# Reshaping a minibinder against a DUF3263 protein

The target was a DUF3263 domain-containing protein from Actinomycetes, possibly just one domain of it. Its site comprised two helical stretches and the tryptophan-bearing loop between them, facing the first two helices of a 77-residue minibinder. All structures and binding outcomes here were computed, and none were measured.

Target sequence: MTDLTDRERAILDFEAAWWQQRGAKEDAIRAQFDLSPIRYTQILNRLLDRPEAIAYSPAVVNRLRRISRKAP

Starting binder: SRIRRQAELILRLFESFVARVEQGKVKLSPERKRAFIRAARSFIARVERLRGNDPVLAPMIRRGRNVLRRFLRAIRQ

In silico complex, binder last:
């Protein structure tokens, strides 16, 4: 059993914030995590499936699961 | 108040990041520097558009300008 890394917790904290536009969010992702938006999204999607992520930030994880599972 | 809460979250993220930059804990490529500057400017512009006469948002704009100034100072080594 492995706790979330510092980066994984920081990603969930980042997703708690409202981001006004995709471009601004993508810039913040590059700055804060040194990741491309595509790589960030891959990491985030894997993180949303982990029980440790729900335990850390249940409101964020539940919201993001609802959005991604209802996407067209 | 939802706008205020969300703006506060973004400010805390920016302030935490810049504190780590000031401590020398972050390696900054030119692209990473440009990305932060664009993100901070976009945030400030967004809050300016939403402010009207809301007295809570004016201090948040000042915090955003301050965190950007701190970043620019930190990268001038």
């Amino acid at each position: 059993m492995t706790d979330l890394t510092d980066r994984e917790r920081a990603i969930l904290d980042f997703e708690a914030a409202w981001w006004q536009q995709r471009g601004a969010k993508e810039d913040a992702i590059r700055a804060q995590f040194d990741l491309s938006p595509i790589r960030y999204t891959q990491i985030l999607n894997r993180l949303l499936d982990r029980p440790e992520a729900i335990a850390y930030s249940p409101a964020v994880v539940n919201r993001l699961r609802r959005i991604s599972r209802k996407a067209p | 108040s939802r706008i205020r809460r969300q703006a506060e979250l973004i400010l805390r993220l920016f302030e935490s990041f810049v504190a780590r930059v000031e401590q020398g804990k972050v390696k900054l490529s030119p692209e990473r520097k440009r990305a932060f500057i664009r993100a901070a400017r976009s945030f400030i512009a967004r809050v300016e558009r939403l402010r009207g006469n809301d007295p809570v948002l004016a201090p948040m704009i000042r915090r955003g300008r301050n965190v950007l100034r701190r970043f620019l100072r930190a990268i001038r080594q």

Each step modified the best design so far and was compared with it. Residues belong to the binder unless marked as the target's.

## Around the target's F14 and D27

The first step was L13K/R38S. L13 had packed against target D13 and F14, and R38 had formed a salt bridge with target D27. The predicted complex showed severely impaired binding, with no reliable placement of the binder. Charging a hydrophobic contact and removing an ion pair could each have contributed.

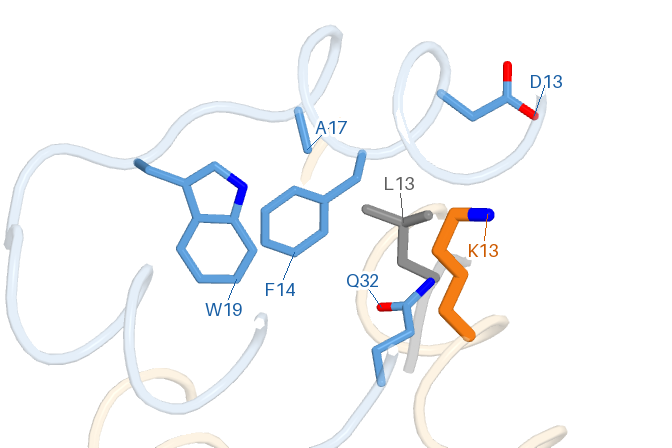
L13K near target D13 and F14, with the old side chain gray, the new one orange and target residues blue. Dashes in these pictures mark polar contacts in a single prediction; the text follows the consensus of the predictions, so the two can differ.

In R4E/S42A, R4 had made no lasting contact and S42 had only grazed target A24. These changes had essentially no effect on predicted binding. The new residues were just as peripheral, which probably explains the tolerance.

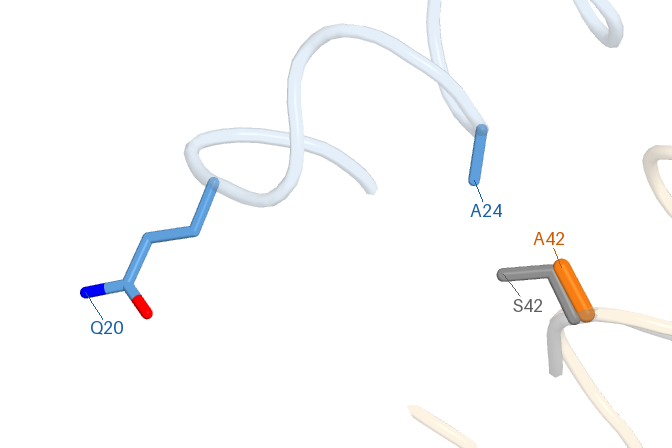
S42A beside target Q20 and A24.

R5A/A39V changed R5, which had no steady partner, and A39, which rested on target D27 and A28. Predicted binding was greatly reduced. V39 additionally reached target W18, but Q6 and F14 lost their hold on target W18 and W19, respectively. The branched side chain may have pried the surfaces apart.

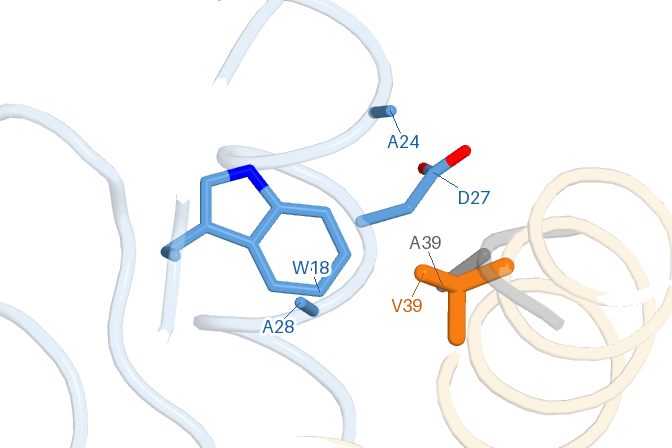
A39V among target W18, A24, D27 and A28.

R38Q/S42P replaced the arginine paired with target D27 and the serine near target A24. This variant probably bound far less strongly, and the model could not settle on a pose. Glutamine lacks the charge for a salt bridge, and proline may have distorted helix 2.

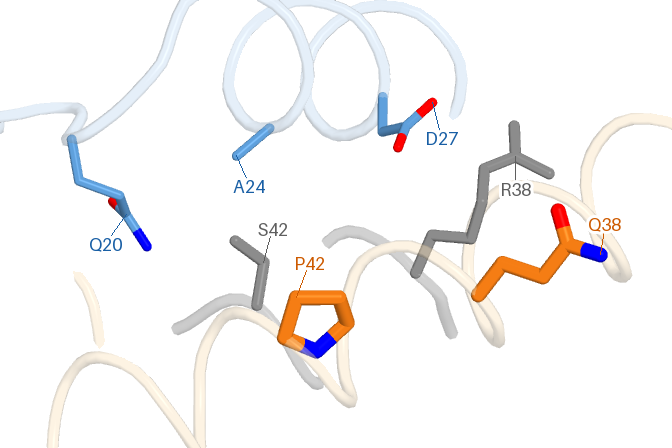
R38Q/S42P laid onto the earlier pose, near target Q20, A24 and D27.

F14V/R38H altered the same arginine along with F14, which had packed on target W19. Predicted affinity fell steeply, and no convincing complex emerged. Valine offers less packing surface, while histidine, short and mostly neutral, was unlikely to replace arginine.

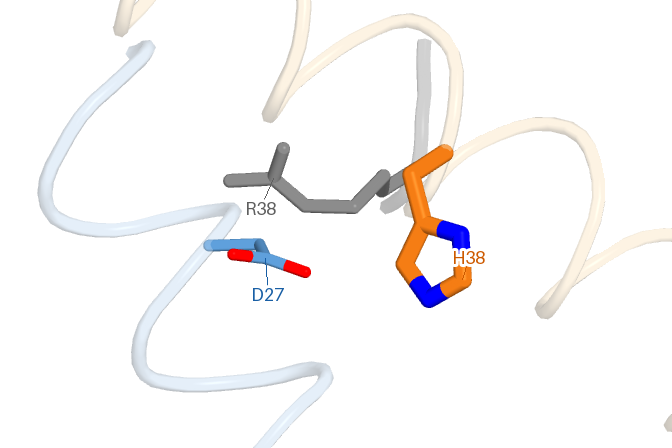
R38H laid onto the earlier pose, opposite target D27.

L13I/S42A revisited the leucine on target D13 and F14 and the serine beside target A24. The pair favored binding in the prediction and became the best design so far. I13 packed on target F14 and Q32, A42 still skimmed target A24, and A35 lost contact with target A31. Isoleucine may have fitted this patch better, though neither change was tested alone.

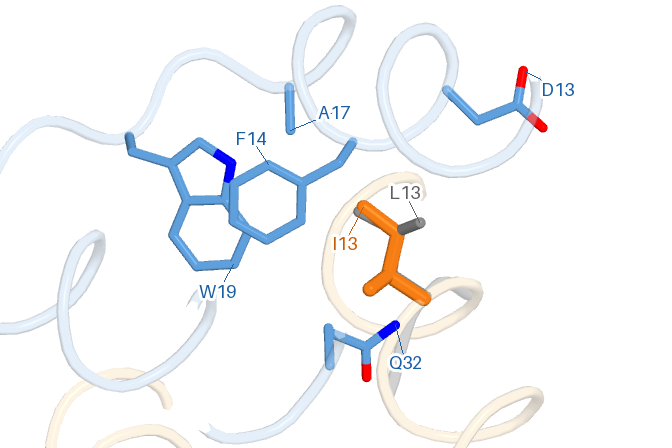
L13I among target D13, F14, W19 and Q32.

## The helix end at the target's A31 and Q32

Next came R20T/R32W. R20 had brushed target Q32, while R32 had hydrogen-bonded to the backbone of target A31 and Q32 and packed on target A31 and D34. The modelled complex showed badly impaired binding and no dependable pose. A helix's C-terminal end exposes carbonyls that suit arginine's several donors, and tryptophan probably could not serve them.

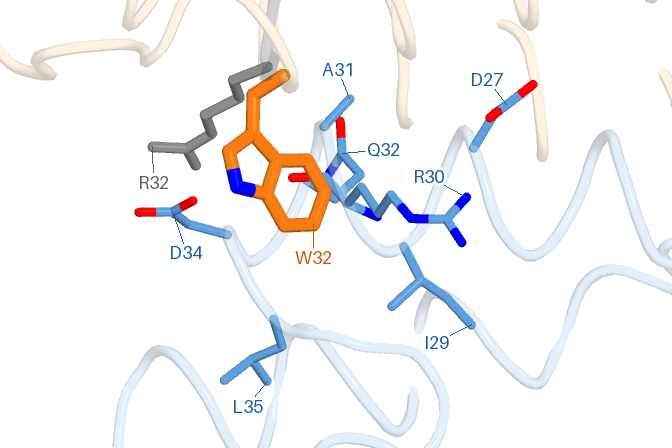
R32W laid onto the earlier pose, near target A31, Q32 and D34.

R20H/R32Y replaced the same two arginines near target Q32. When introduced, it sharply impaired predicted binding, again leaving the placement uncertain. Tyrosine can donate a hydrogen bond, but lacks arginine's charge and flexibility.

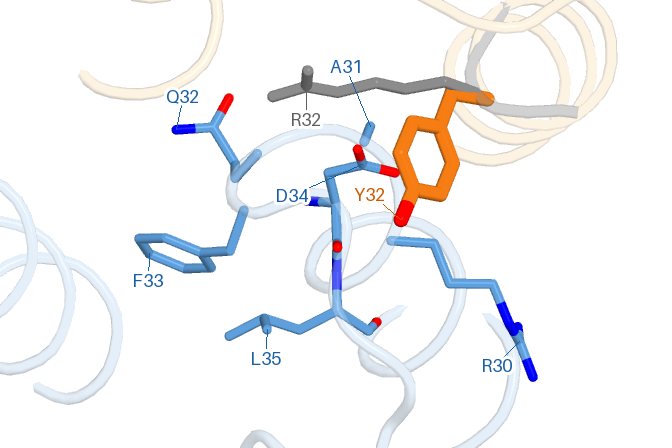
R32Y laid onto the earlier pose, near target A31, Q32 and D34.

R32Q/A42V spared R20, changing the backbone-binding arginine and the alanine beside target A24. Predicted binding was again greatly reduced, without a credible pose. Glutamine may have been too short, or valine too bulky.

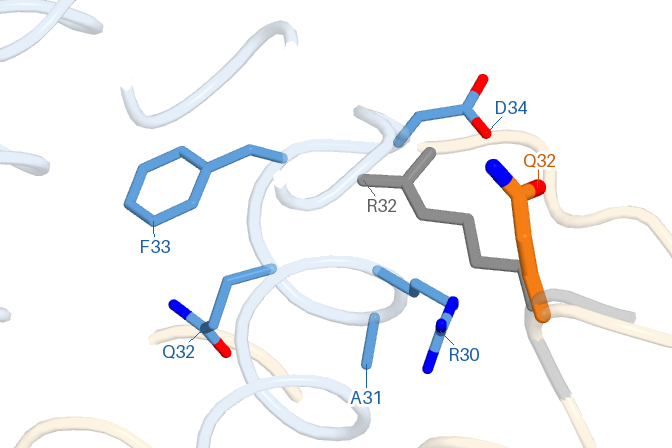
R32Q laid onto the earlier pose, near target A31, Q32 and D34.

I13V/R32A trimmed the isoleucine on target F14 and Q32 and the arginine at the helix end. The variant probably bound much less strongly and could not be placed with confidence. The loss of R32 was common to these four steps, suggesting an anchoring role, although it was never changed alone.

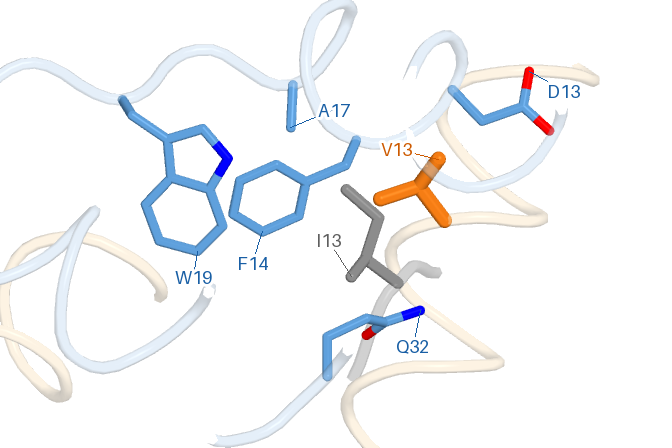
I13V among target F14, W19 and Q32.

## The target's tryptophan loop

In Q6H/R46L, Q6 had packed on target A17 and W18 and hydrogen-bonded to the latter's backbone, while R46 had hydrogen-bonded to target Q20. Predicted affinity held roughly steady, and the pair was not kept. H6 retained both interactions with target W18, and L46 merely packed on target Q20, so the arginine's hydrogen bond seemed dispensable.

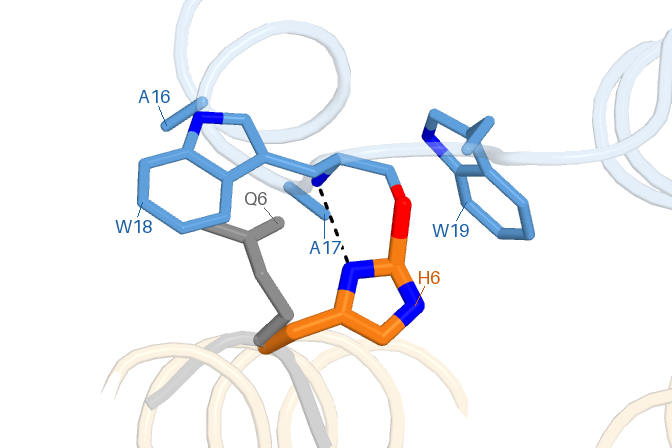
Q6H beside target A17, W18 and W19.

I10A/R46Q changed the isoleucine on target W19 and the arginine on target Q20. It favored modelled binding and was carried forward. A10 still touched target W19, while Q46 packed on target W18 and Q20 and bonded to the latter's backbone. I3 and L50 now reached target W18, though Q6 lost its hydrogen bond there. Smaller side chains may together have let the loop settle closer.

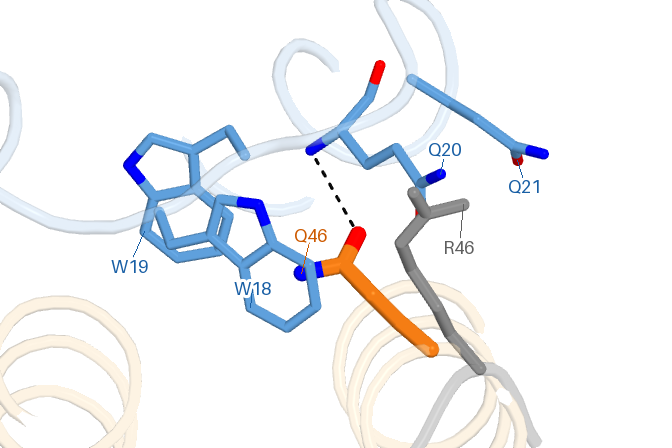
R46Q beside target W18 and Q20.

Q46G/R76A removed that glutamine's side chain from target W18 and Q20 and changed R76, which had no regular contact. The predicted complex showed improved binding, making this the best design so far. G46 hardly met the loop, and A76 stayed out of the interface, so the contacts did not explain the gain.

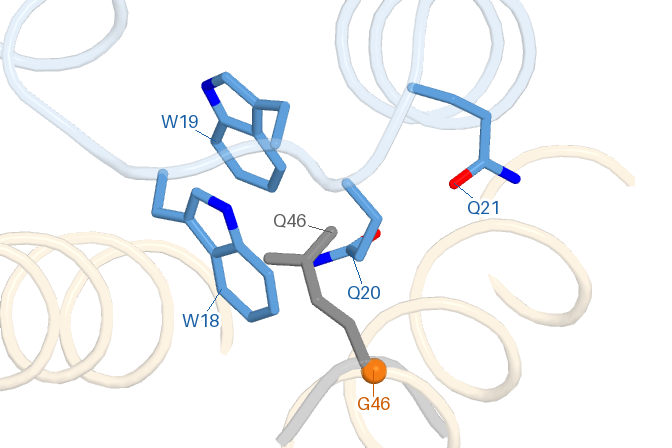
Q46G beside target W18 and Q20.

F14L/F43L replaced one ring packed on target W19 and another lightly touching target W18 and Q20. It had little effect on predicted binding and was set aside. L14 kept target W19, and L43 packed on target Q20. A7 gained target W18, and I13 traded target F14 for W19. Leucine apparently supplied enough hydrophobic surface.

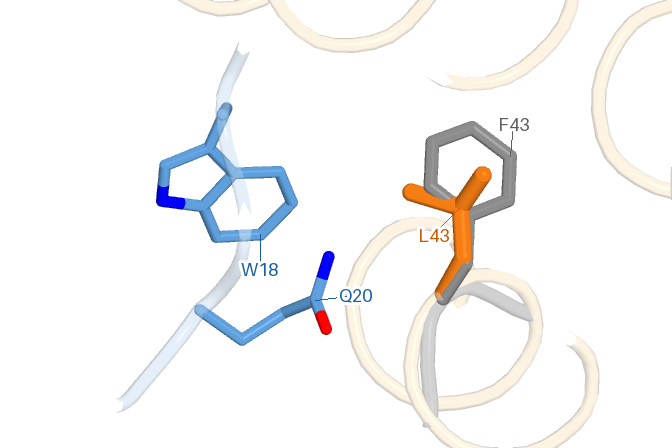
F43L beside target W18 and Q20.

## The helix face at the target's D27 and A28

A39V/L50M changed the alanine on target D27 and A28 and the leucine on target W18. Predicted binding was reduced. M50 kept its partner, V39 added target W19 and A24, and I13 also reached target W19. As with the earlier valine, the extra contacts may have reflected crowding.

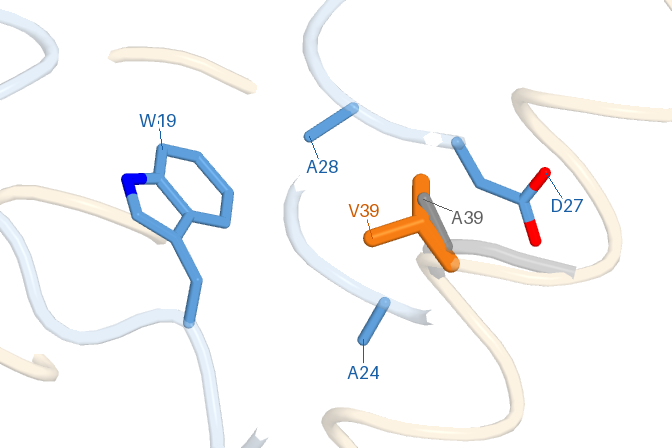
A39V among target W19, A24, D27 and A28.

A39E/A42T enlarged the alanine on target D27 and A28 and the one skimming target Q20 and A24. This variant probably bound far less strongly, with no trustworthy pose. Glutamate would have brought both bulk and a repelling charge against target D27.

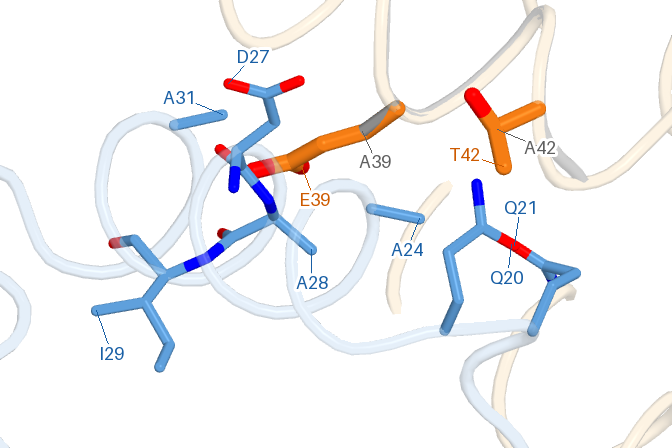
A39E/A42T laid onto the earlier pose, near target A24, D27 and A28.

A10R/A39E put charges in place of the alanines on target W19 and on target D27 and A28. Predicted affinity fell sharply, and the binder shifted. R10 spread over target A17, W18 and W19, and F14 lost target W19. E39 moved to target Q21 and A24 but remained near the like charge of target D27. Neither long side chain seemed to fit the original arrangement.

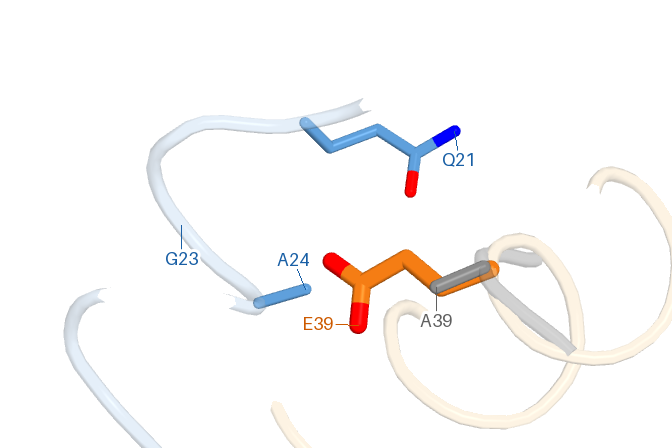
A39E near target Q21, G23 and A24, with the old binder laid onto the new pose.

A39D/A42P again replaced the alanines facing target D27 and A28 and target Q20 and A24. The pair strongly disfavored predicted binding and gave no well-defined complex. Charge repulsion and a proline-distorted helix were both plausible causes.

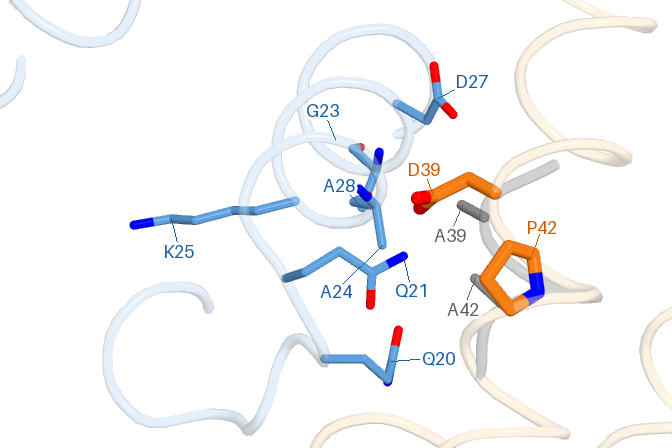
A39D/A42P laid onto the earlier pose, near target A24, D27 and A28.

## The interface as a whole

The best design overall carried I10A/L13I/S42A/R46G/R76A. It was predicted to bind far better than the starting binder, through a confidently modelled interface.

Final binder: SRIRRQAELALRIFESFVARVEQGKVKLSPERKRAFIRAARAFIAGVERLRGNDPVLAPMIRRGRNVLRRFLRAIAQ

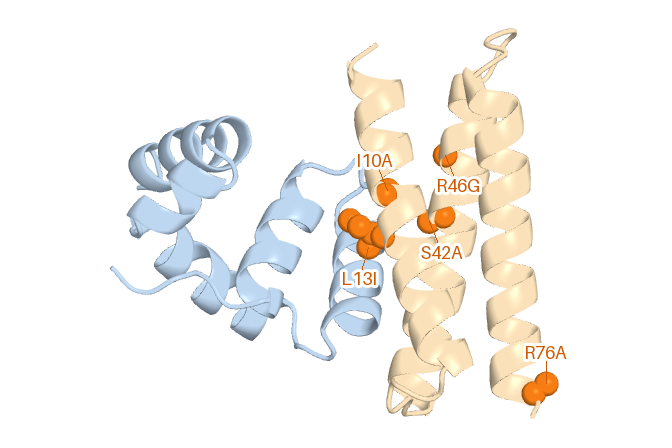
The final complex, with the target pale blue, the binder pale orange and side chains differing from the start as orange spheres.

The predictions favored two arginines on helix 2: R32 against the backbone of target A31 and Q32, and R38 paired with target D27. They also favored hydrophobic packing from helix 1, with isoleucine at 13 against target F14 and Q32, and phenylalanine or leucine at 14 against target W19. F17 and F36 covered target A31 but were never varied.

Elsewhere the target seemed to want room. The favored design had alanine at 10, 39 and 42 and glycine at 46, with I3, Q6 and L50 gathered around target W18. Since changes always came in pairs, these preferences remain inferences. The predictions argued against losing either arginine, placing bulk or negative charge at 39, putting positive charge at 10 or 13, or introducing proline into helix 2.